# Swapping side chains on a minibinder for a DUF4440 protein

The target is a DUF4440 domain-containing protein from Burkholderiales, possibly just one domain of it.

Target sequence: MTCPNAQHADRTAAAAASPPDALQHAEAQIRDLIEARRLAWNAQDVAGYSRLLAVEAELTSATGKTAQGRDEILRLYLAQRQGVYRTAAITATVVQRIRFVTDEVAVAEASFAMTGVHTAAGVLPLVEGLNSYLLVRRAGSWVIWSMRALPTTAIGP

Starting binder, 63 residues: MEEALRRFRELVEAGDPDLEQKAASILIYITEREDRGELTPEQKEEFEYLAALFREHLLRQMQ

Predicted starting complex, target first:
């Protein structure tokens, strides 16, 4: 009386072809995460923004400067909300692409639109860009492991 | 700073109709440094001149 090996092979093959519901659910969670960032950023909800970041998260600005760690990211954010972003709002975010590296690691690209940015040239009517996110699943939820502004005109170190 | 100013100058002086898209991040970056007092007087003078040209470009695009 021997259990057929074919049942295990079939389950392994089905697992390798993962049902679309699992991927759609993870994609929805990632889209929600990116929207939650926009909302927290706009509301100046520092606690909410903090919860979206891995403790070791890294942020690279469009000008190539990097904040390393959740605390540095939040300090940079707060400084910018007292300066160039003091009246700024991210008015739109559109997720362009999500790619899964593993079941627990994803890359997403999202465009954004922002108003209210103060500069030496005055308040800019519109700033648009593209951000690349690396996202990791931690304790049952997705968090931002890194965010990089794209495209950048590299300024150098 | 000199590299950022050089690149900003190049973009502004080229007169590209997509100046806003191509140069906004550099404009913001240098503005932050200016606000923190990190530009020399010569750098500040050049930046303010280039920023004024950027502003004129923006006004033309809003027609």
């Amino acid at each position: 009386m021997t259990c057929p090996n074919a049942q295990h092979a079939d389950r392994t093959a089905a697992a390798a072809a993962s049902p679309p519901d699992a991927l759609q659910h993870a994609e929805a969670q990632i889209r929600d995460l990116i929207e939650a960032r926009r909302l927290a950023w706009n509301a100046q909800d520092v606690a909410g923004y903090s919860r979206l970041l891995a403790v070791e998260a890294e942020l690279t600005s469009a000008t190539g400067k990097t904040a390393q760690g959740r605390d540095e990211i939040l300090r940079l954010y707060l400084a910018q909300r007292q300066g160039v972003y003091r009246t700024a709002a991210i008015t739109a975010t559109v997720v362009q692409r999500i790619r899964f590296v593993t079941d627990e690691v994803a890359v997403a690209e999202a465009s954004f639109a922002m108003t209210g940015v103060h500069t030496a040239a005055g308040v800019l009517p519109l700033v648009e860009g593209l951000n690349s996110y690396l996202l990791v699943r931690r304790a049952g939820s997705w968090v931002i492991w890194s965010m990089r502004a794209l495209p950048t005109t590299a300024i150098g170190p | 700073m000199e590299e950022a100013l050089r690149r900003f100058r190049e973009l502004v002086e080229a007169g590209d109709p997509d100046l806003e898209q191509k140069a906004a991040s550099i404009l913001i970056y240098i503005t932050e440094r200016e606000d923190r007092g990190e530009l020399t007087p010569e750098q500040k003078e050049e930046f303010e001149y280039l920023a004024a040209l950027f502003r004129e470009h923006l006004l033309r695009q809003m027609q």

The binder rests mainly on target loops. From its helix 2, L27, I28 and T31 cover the target's V84, V117, T119, A121 and L124, while I26 and Y29 reach the target's I155. From helix 3, F47, A51, F54 and R55 gather around the target's A120 and A121.

Every structure here, and every gain, loss or lack of change, is a computed estimate rather than a measurement. Each variant is built on the running best, initially the starting design, and compared with it.

## S25Y and A51Y

What happens when tyrosines replace the binder's S25, which grazes the target's A62 and T63, and A51, which rests on its A120 and A121?

The variant is predicted to bind much more weakly, and no reliable pose emerges. A large ring may not fit where alanine sat, though either swap could be responsible.

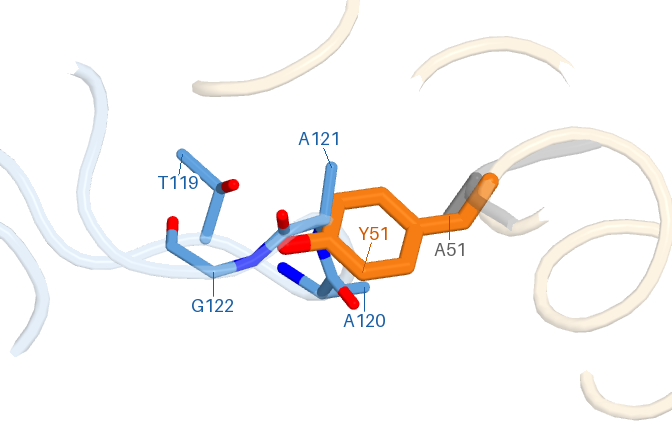
A51Y is laid onto the earlier pose near T119 to G122, with the old side chain gray, the new one orange and target residues blue. Here and below, any dashes link polar atoms that lie close in one sampled model; the description keeps to bonds found in a majority of the models.

## E20Y and A51I

Binder E20 brushes target P125, and A51 sits against target A120 and A121. How do tyrosine and isoleucine fare in their places?

The result is a large predicted loss. Y20 lies along target L124, P125 and L126 and hydrogen-bonds to the L126 backbone, while I51 keeps alanine's partners. But binder I26 and Y29 lose target I155, so the new contacts may come at the expense of the fit elsewhere.

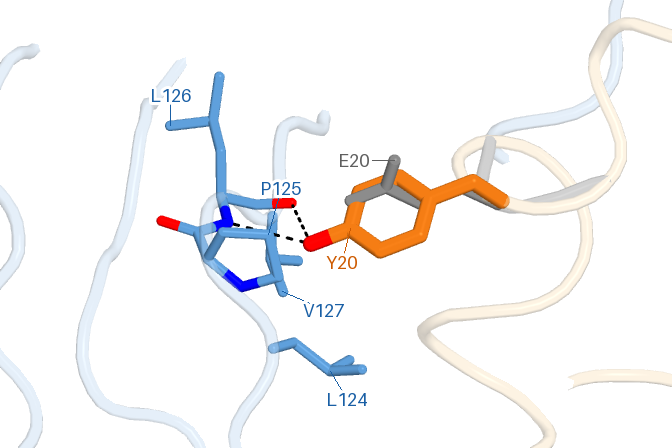
E20Y is shown beside target L124 to V127.

## L19D and E20R

What if the binder's L19, with no steady partner, becomes aspartate, and E20, at the edge of target P125, becomes arginine?

Predicted binding is far weaker, with no dependable placement. The changed charges might disturb this end of helix 2, but the contacts offer no explanation.

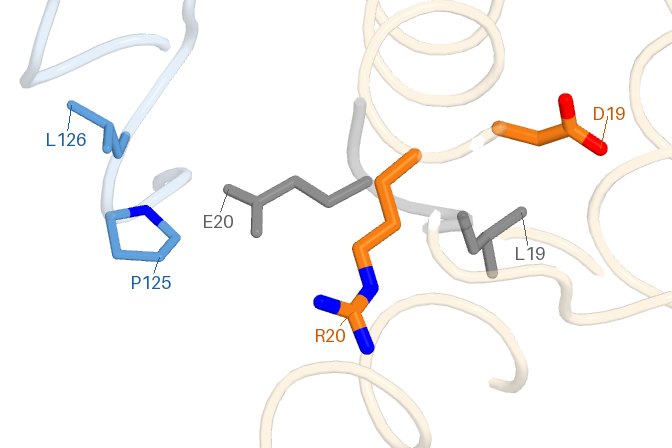
E20R and L19D are laid onto the earlier pose near target P125 and L126.

## T31V and E48L

Binder T31 touches target V84 and T119 and hydrogen-bonds to the A120 backbone, whereas E48 only skims A120. What do valine and leucine do here?

They are expected to reduce affinity. The binder shifts, with V31 on target W145 and L48 on target Q68 and W145. Valine lacks threonine's hydroxyl, so a lost hydrogen bond is a plausible, unisolated cause.

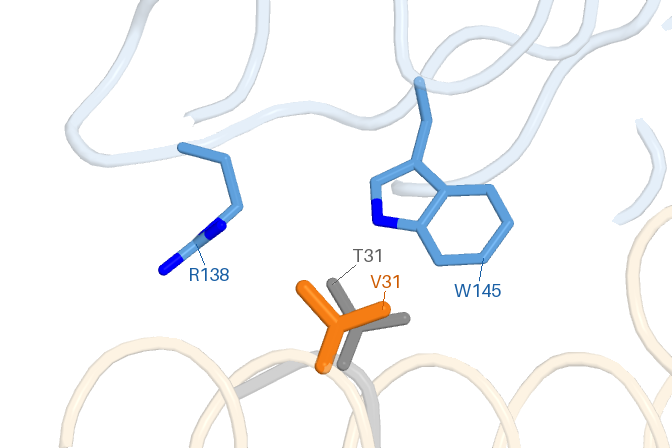
T31V is shown near target R138 and W145, with the old binder laid onto the new pose.

## E3H and A51D

How does the binder respond to histidine at E3, which has no regular target contact, and aspartate at A51, against target A120 and A121?

It is predicted to bind far more weakly and finds no convincing pose. Pressing a charge against two methyl groups is probably costly, although E3H may contribute.

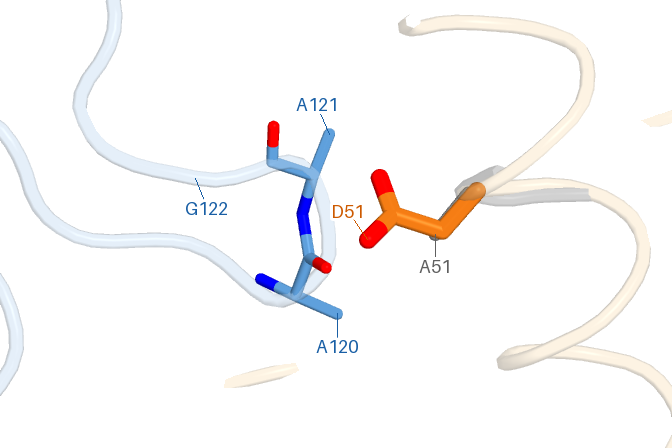
A51D is laid onto the earlier pose beside target A120, A121 and G122.

## E32F

Binder E32 hydrogen-bonds to target Q80 and leans on target V84. What does phenylalanine do in its place?

This swap is predicted to be very harmful, leaving the pose uncertain. The ring cannot make glutamate's hydrogen bond and may be too bulky.

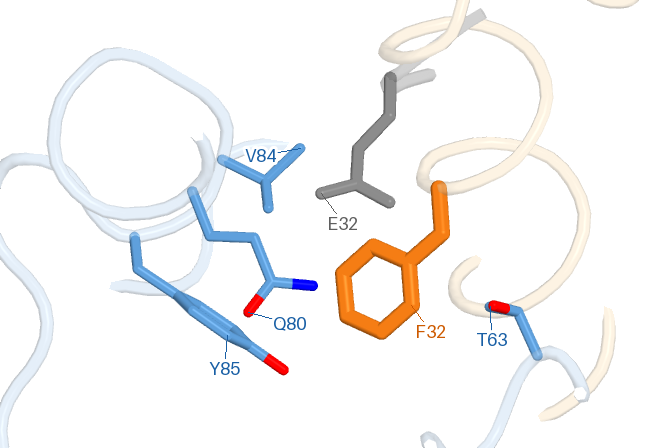
E32F is shown among target T63, Q80, V84 and Y85.

## R33N

The binder's R33 lies near the target's K65, and both are positive. What follows from a neutral asparagine?

A large predicted loss follows. N33 has no steady partner, and binder I26 and Y29 come off target I155. Arginine may help seat the helix in a way that outweighs the repulsion.

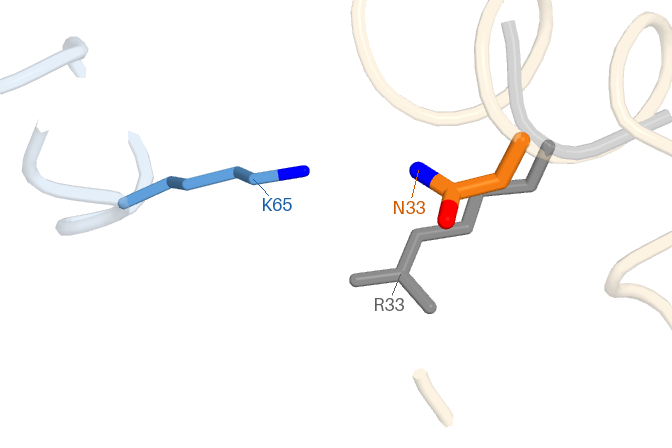
R33N is shown near target K65.

## E32N

What about asparagine for binder E32, the partner of target Q80 and V84?

Predicted binding is much weaker, without a trustworthy pose. Asparagine is polar but shorter and uncharged. Taken with E32F, this suggests that glutamate's reach or charge matters.

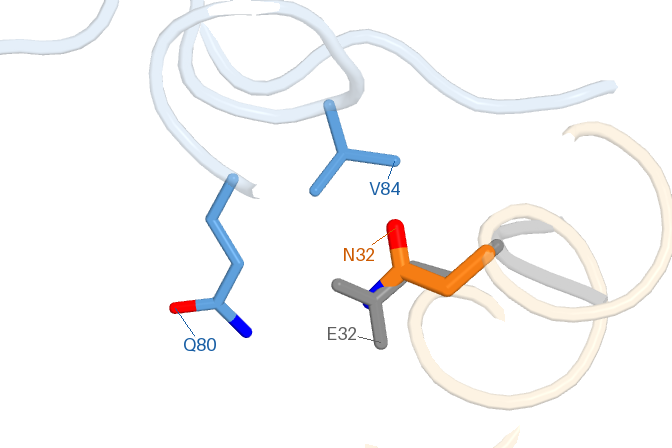
E32N is laid onto the earlier pose beside target Q80 and V84.

## F47R

Binder F47, in helix 3, rests on target A120. How does arginine compare?

The variant is predicted to bind more weakly. It docks differently, with R47 against target E56. A charged side chain is probably a poor cover for the small, nonpolar A120.

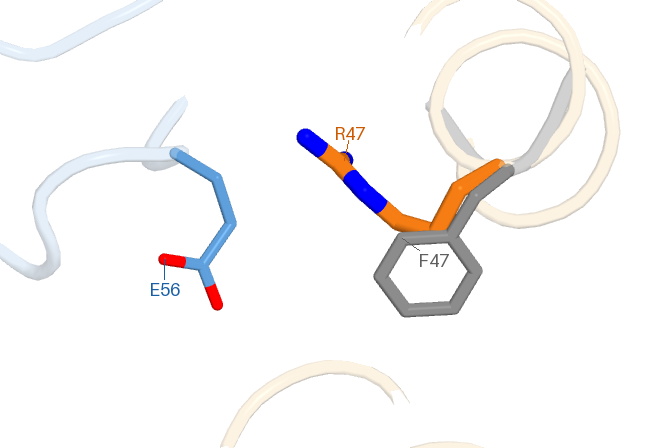
F47R is shown near target E56, with the old binder laid onto the new pose.

## F47M

And if that same ring on target A120 gives way to methionine?

This too is expected to reduce affinity. M47 still meets A120, and the binder picks up contacts with target L124 and V127, but binder A51 loses A120 and E32 loses its bond to target Q80. A rigid ring may brace this region better than a flexible chain.

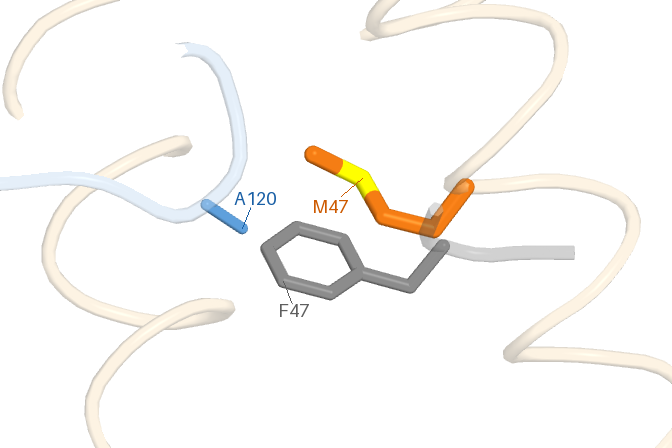
F47M is shown beside target A120.

## F54M

What does methionine do for binder F54, which lies against target A121?

It brings a large predicted loss. M54 keeps A121, and binder R55 gains a hydrogen bond to the target's A120 backbone, yet binder I26 and Y29 slip from target T153 and I155 respectively. The ring may help set how both helices sit.

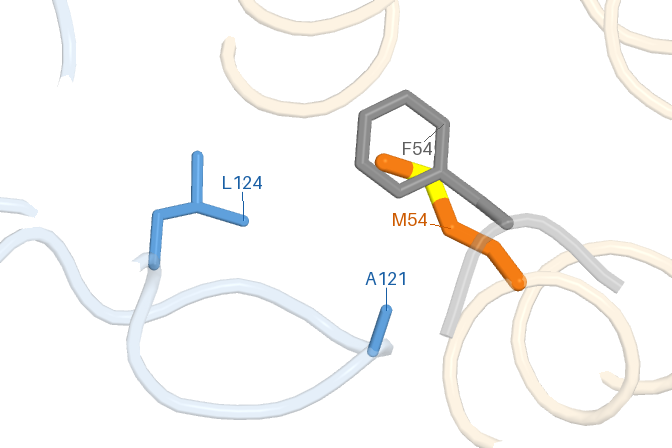
F54M is shown with target A121 and L124.

## Y29S and A51Y

Binder Y29 contacts target T63 and I155, and A51 contacts target A120 and A121. What comes of serine at 29 with tyrosine at 51?

Predicted binding is about the same, but the pose changes. S29 has no steady partner, while Y51 meets target R99 and hydrogen-bonds to the F100 backbone. The tie therefore says little about whether tyrosine fits the original site, and neither swap is kept.

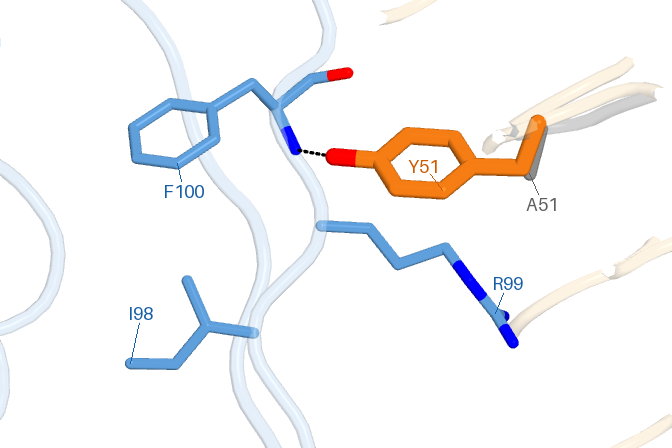
A51Y is shown near target I98, R99 and F100, with the old binder laid onto the new pose.

## S25N and E48L

Binder S25 grazes target A62 and T63, and E48 grazes target A120. What is the effect of asparagine and leucine there?

The pair is predicted to be harmless, with no real gain. N25 settles on A62, L48 remains peripheral, and binder I26 loses target T153. These small changes may cancel, and the starting design remains the running best.

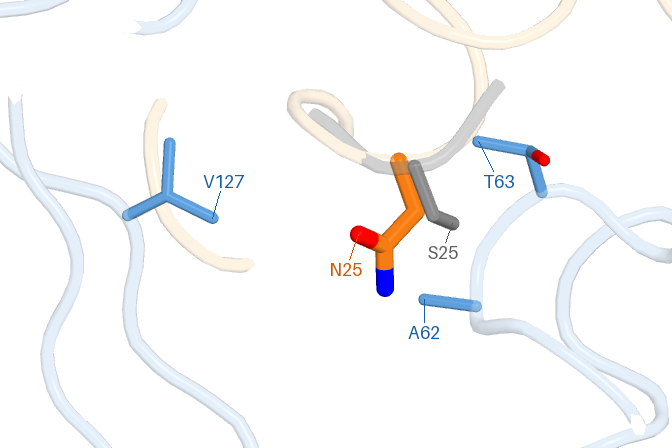
S25N is shown near target A62, T63 and V127.

## E34M

What if methionine replaces binder E34, which only just reaches target A120?

The variant is predicted to bind more tightly and becomes the running best. M34 still hardly meets A120, so its own contacts do not explain the gain. Elsewhere, binder E20 closes onto target P125 and Q21 bonds to the target's E128 backbone, while the bond from binder E32 to target Q80 disappears. Removing a charge may let the helix settle differently.

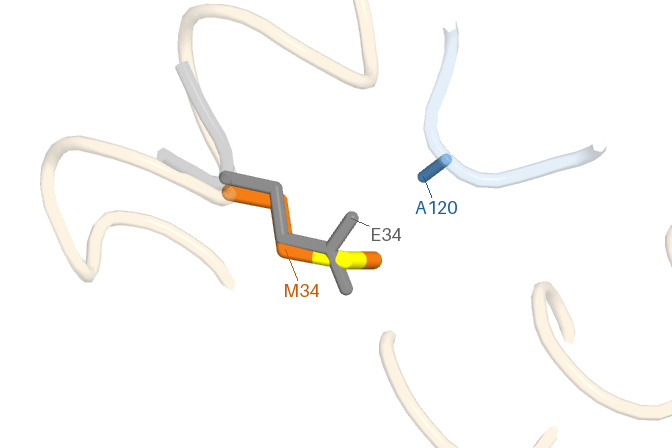
E34M is shown beside target A120.

## E20Y

With M34 in place, binder E20 rests on target P125. How does tyrosine alone fare?

It is predicted to be very harmful. The binder moves to another pose, where Y20 merely brushes target V101. The contacts do not reveal why the earlier pose is abandoned.

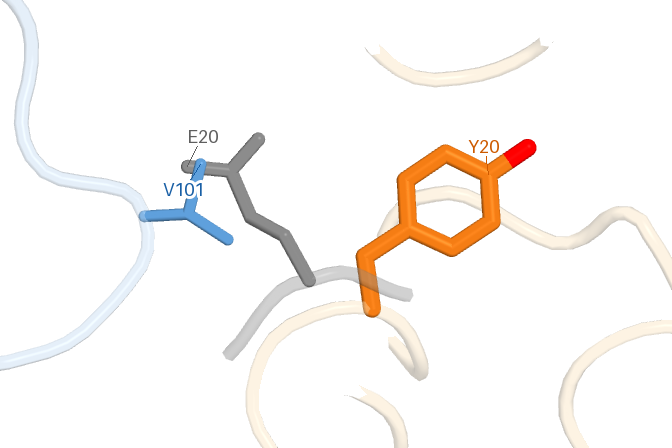
E20Y is shown near target V101, with the old binder laid onto the new pose.

## R36E

Binder R36 is another positive residue close to target K65. What does reversing its charge do?

The swap is expected to enhance affinity and joins M34 in the running best. E36 forms a salt bridge with K65, and turning repulsion into attraction is the likely reason. Binder L27 and I28 also gain contact with target L124, although Q21 lets go of target E128.

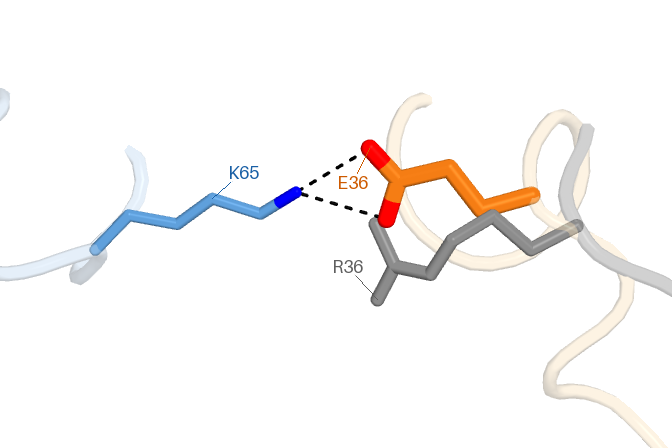
R36E is shown with target K65.

## L27Y and Y29L

Binder L27 nestles among target T119, A121 and L124, and Y29 touches target I155. What happens when the two exchange residue types?

Predicted binding is far weaker. In an altered pose, Y27 hydrogen-bonds to target E56 and W145, and L29 lacks a steady partner. Tyrosine may be too large for leucine's niche, but the swaps cannot be separated.

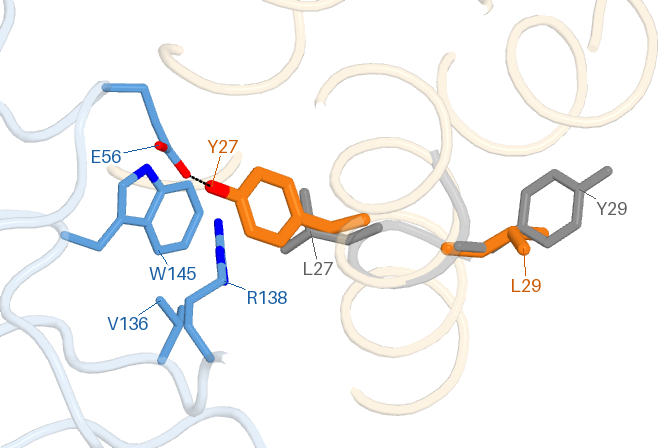
L27Y and Y29L are shown near target E56, V136, R138 and W145, with the old binder laid onto the new pose.

## E20I and Q21G

Binder E20 skims target P125 and L126, while the backbone of Q21 hydrogen-bonds to target T152. How do isoleucine and glycine compare?

They give a large predicted loss. The binder relocates, leaving I20 faintly touching target L134 and W145, and G21 near target E58, S146 and R148. Glycine tends to loosen helices, which could contribute.

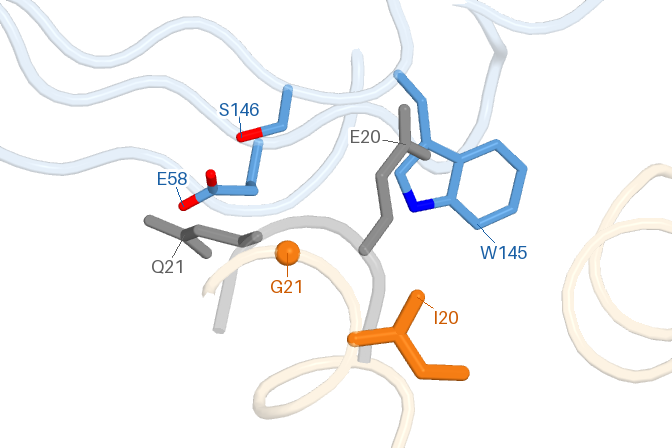
Q21G and E20I are shown near target E58, W145 and S146, with the old binder laid onto the new pose.

## E20Y and L58E

What if tyrosine replaces binder E20, at the fringe of target P125 and L126, while glutamate replaces L58, which grazes target L124?

Predicted binding is stronger, and both swaps are kept. Y20 spreads over target L124, P125 and L126 and hydrogen-bonds to the L126 backbone, while E58 has no steady partner. Tyrosine's broad contact looks useful, yet both earlier E20Y variants were large predicted losses. The gain may depend on E58 or E36, or come from L58E itself.

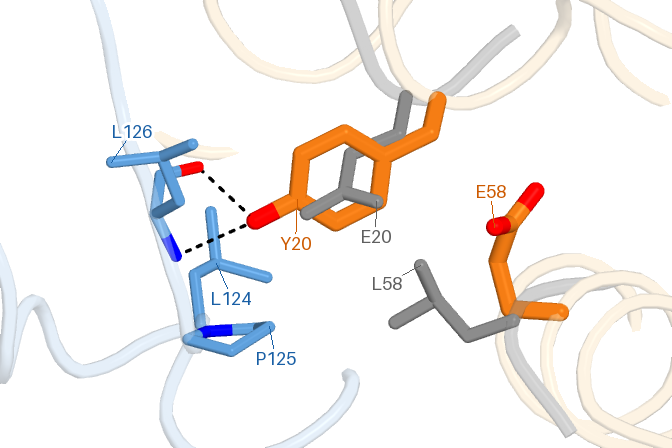
E20Y and L58E are shown with target L124, P125 and L126.

## The final design

The best design overall carries E20Y, E34M, R36E and L58E. It is predicted to bind much more tightly than the start, with a confidently modelled interface.

Final sequence: MEEALRRFRELVEAGDPDLYQKAASILIYITERMDEGELTPEQKEEFEYLAALFREHELRQMQ

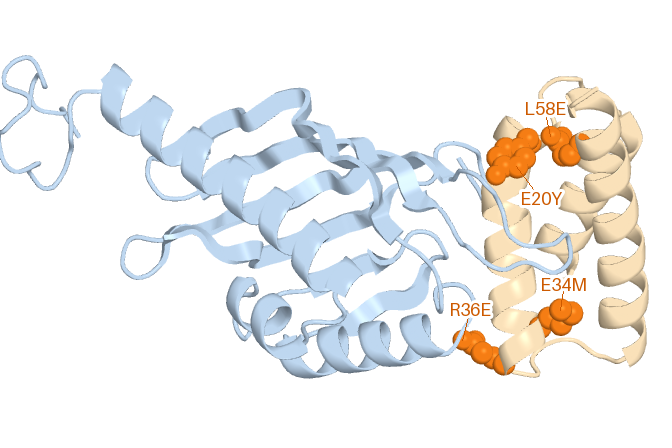
The whole final complex is shown with the target pale blue, the binder pale orange and the side chains that differ from the start as orange spheres.

## What does this target want from a binder?

The predictions favor a largely nonpolar face on helix 2. Binder L27 and I28 cover the target's loop residues from V117 to L124, T31 adds a hydrogen bond to the target's A120 backbone, and I26 and Y29 hold target I155. On helix 3, they favor phenylalanines at 47 and 54 and a small residue at 51, around target A120 and A121.

Near target K65, the predictions favor glutamates at binder positions 32 and 36. E36 makes the salt bridge, while E32 ends up bonded to target T63 instead of Q80. Arginine is preferred to asparagine at 33 despite its charge, and in the final model it bonds to the target's T63 backbone. Methionine is favored over glutamate at 34. Tyrosine at 20 suits target L124 to L126, but is a predicted gain only in the design that also has M34, E36 and E58.

The predictions argue against charges at binder positions 47 and 51, methionine for either helix 3 phenylalanine, and a ring or a shorter amide at 32. They also caution against judging a swap by its new contacts alone, since several variants gain contacts and are still predicted to bind more weakly.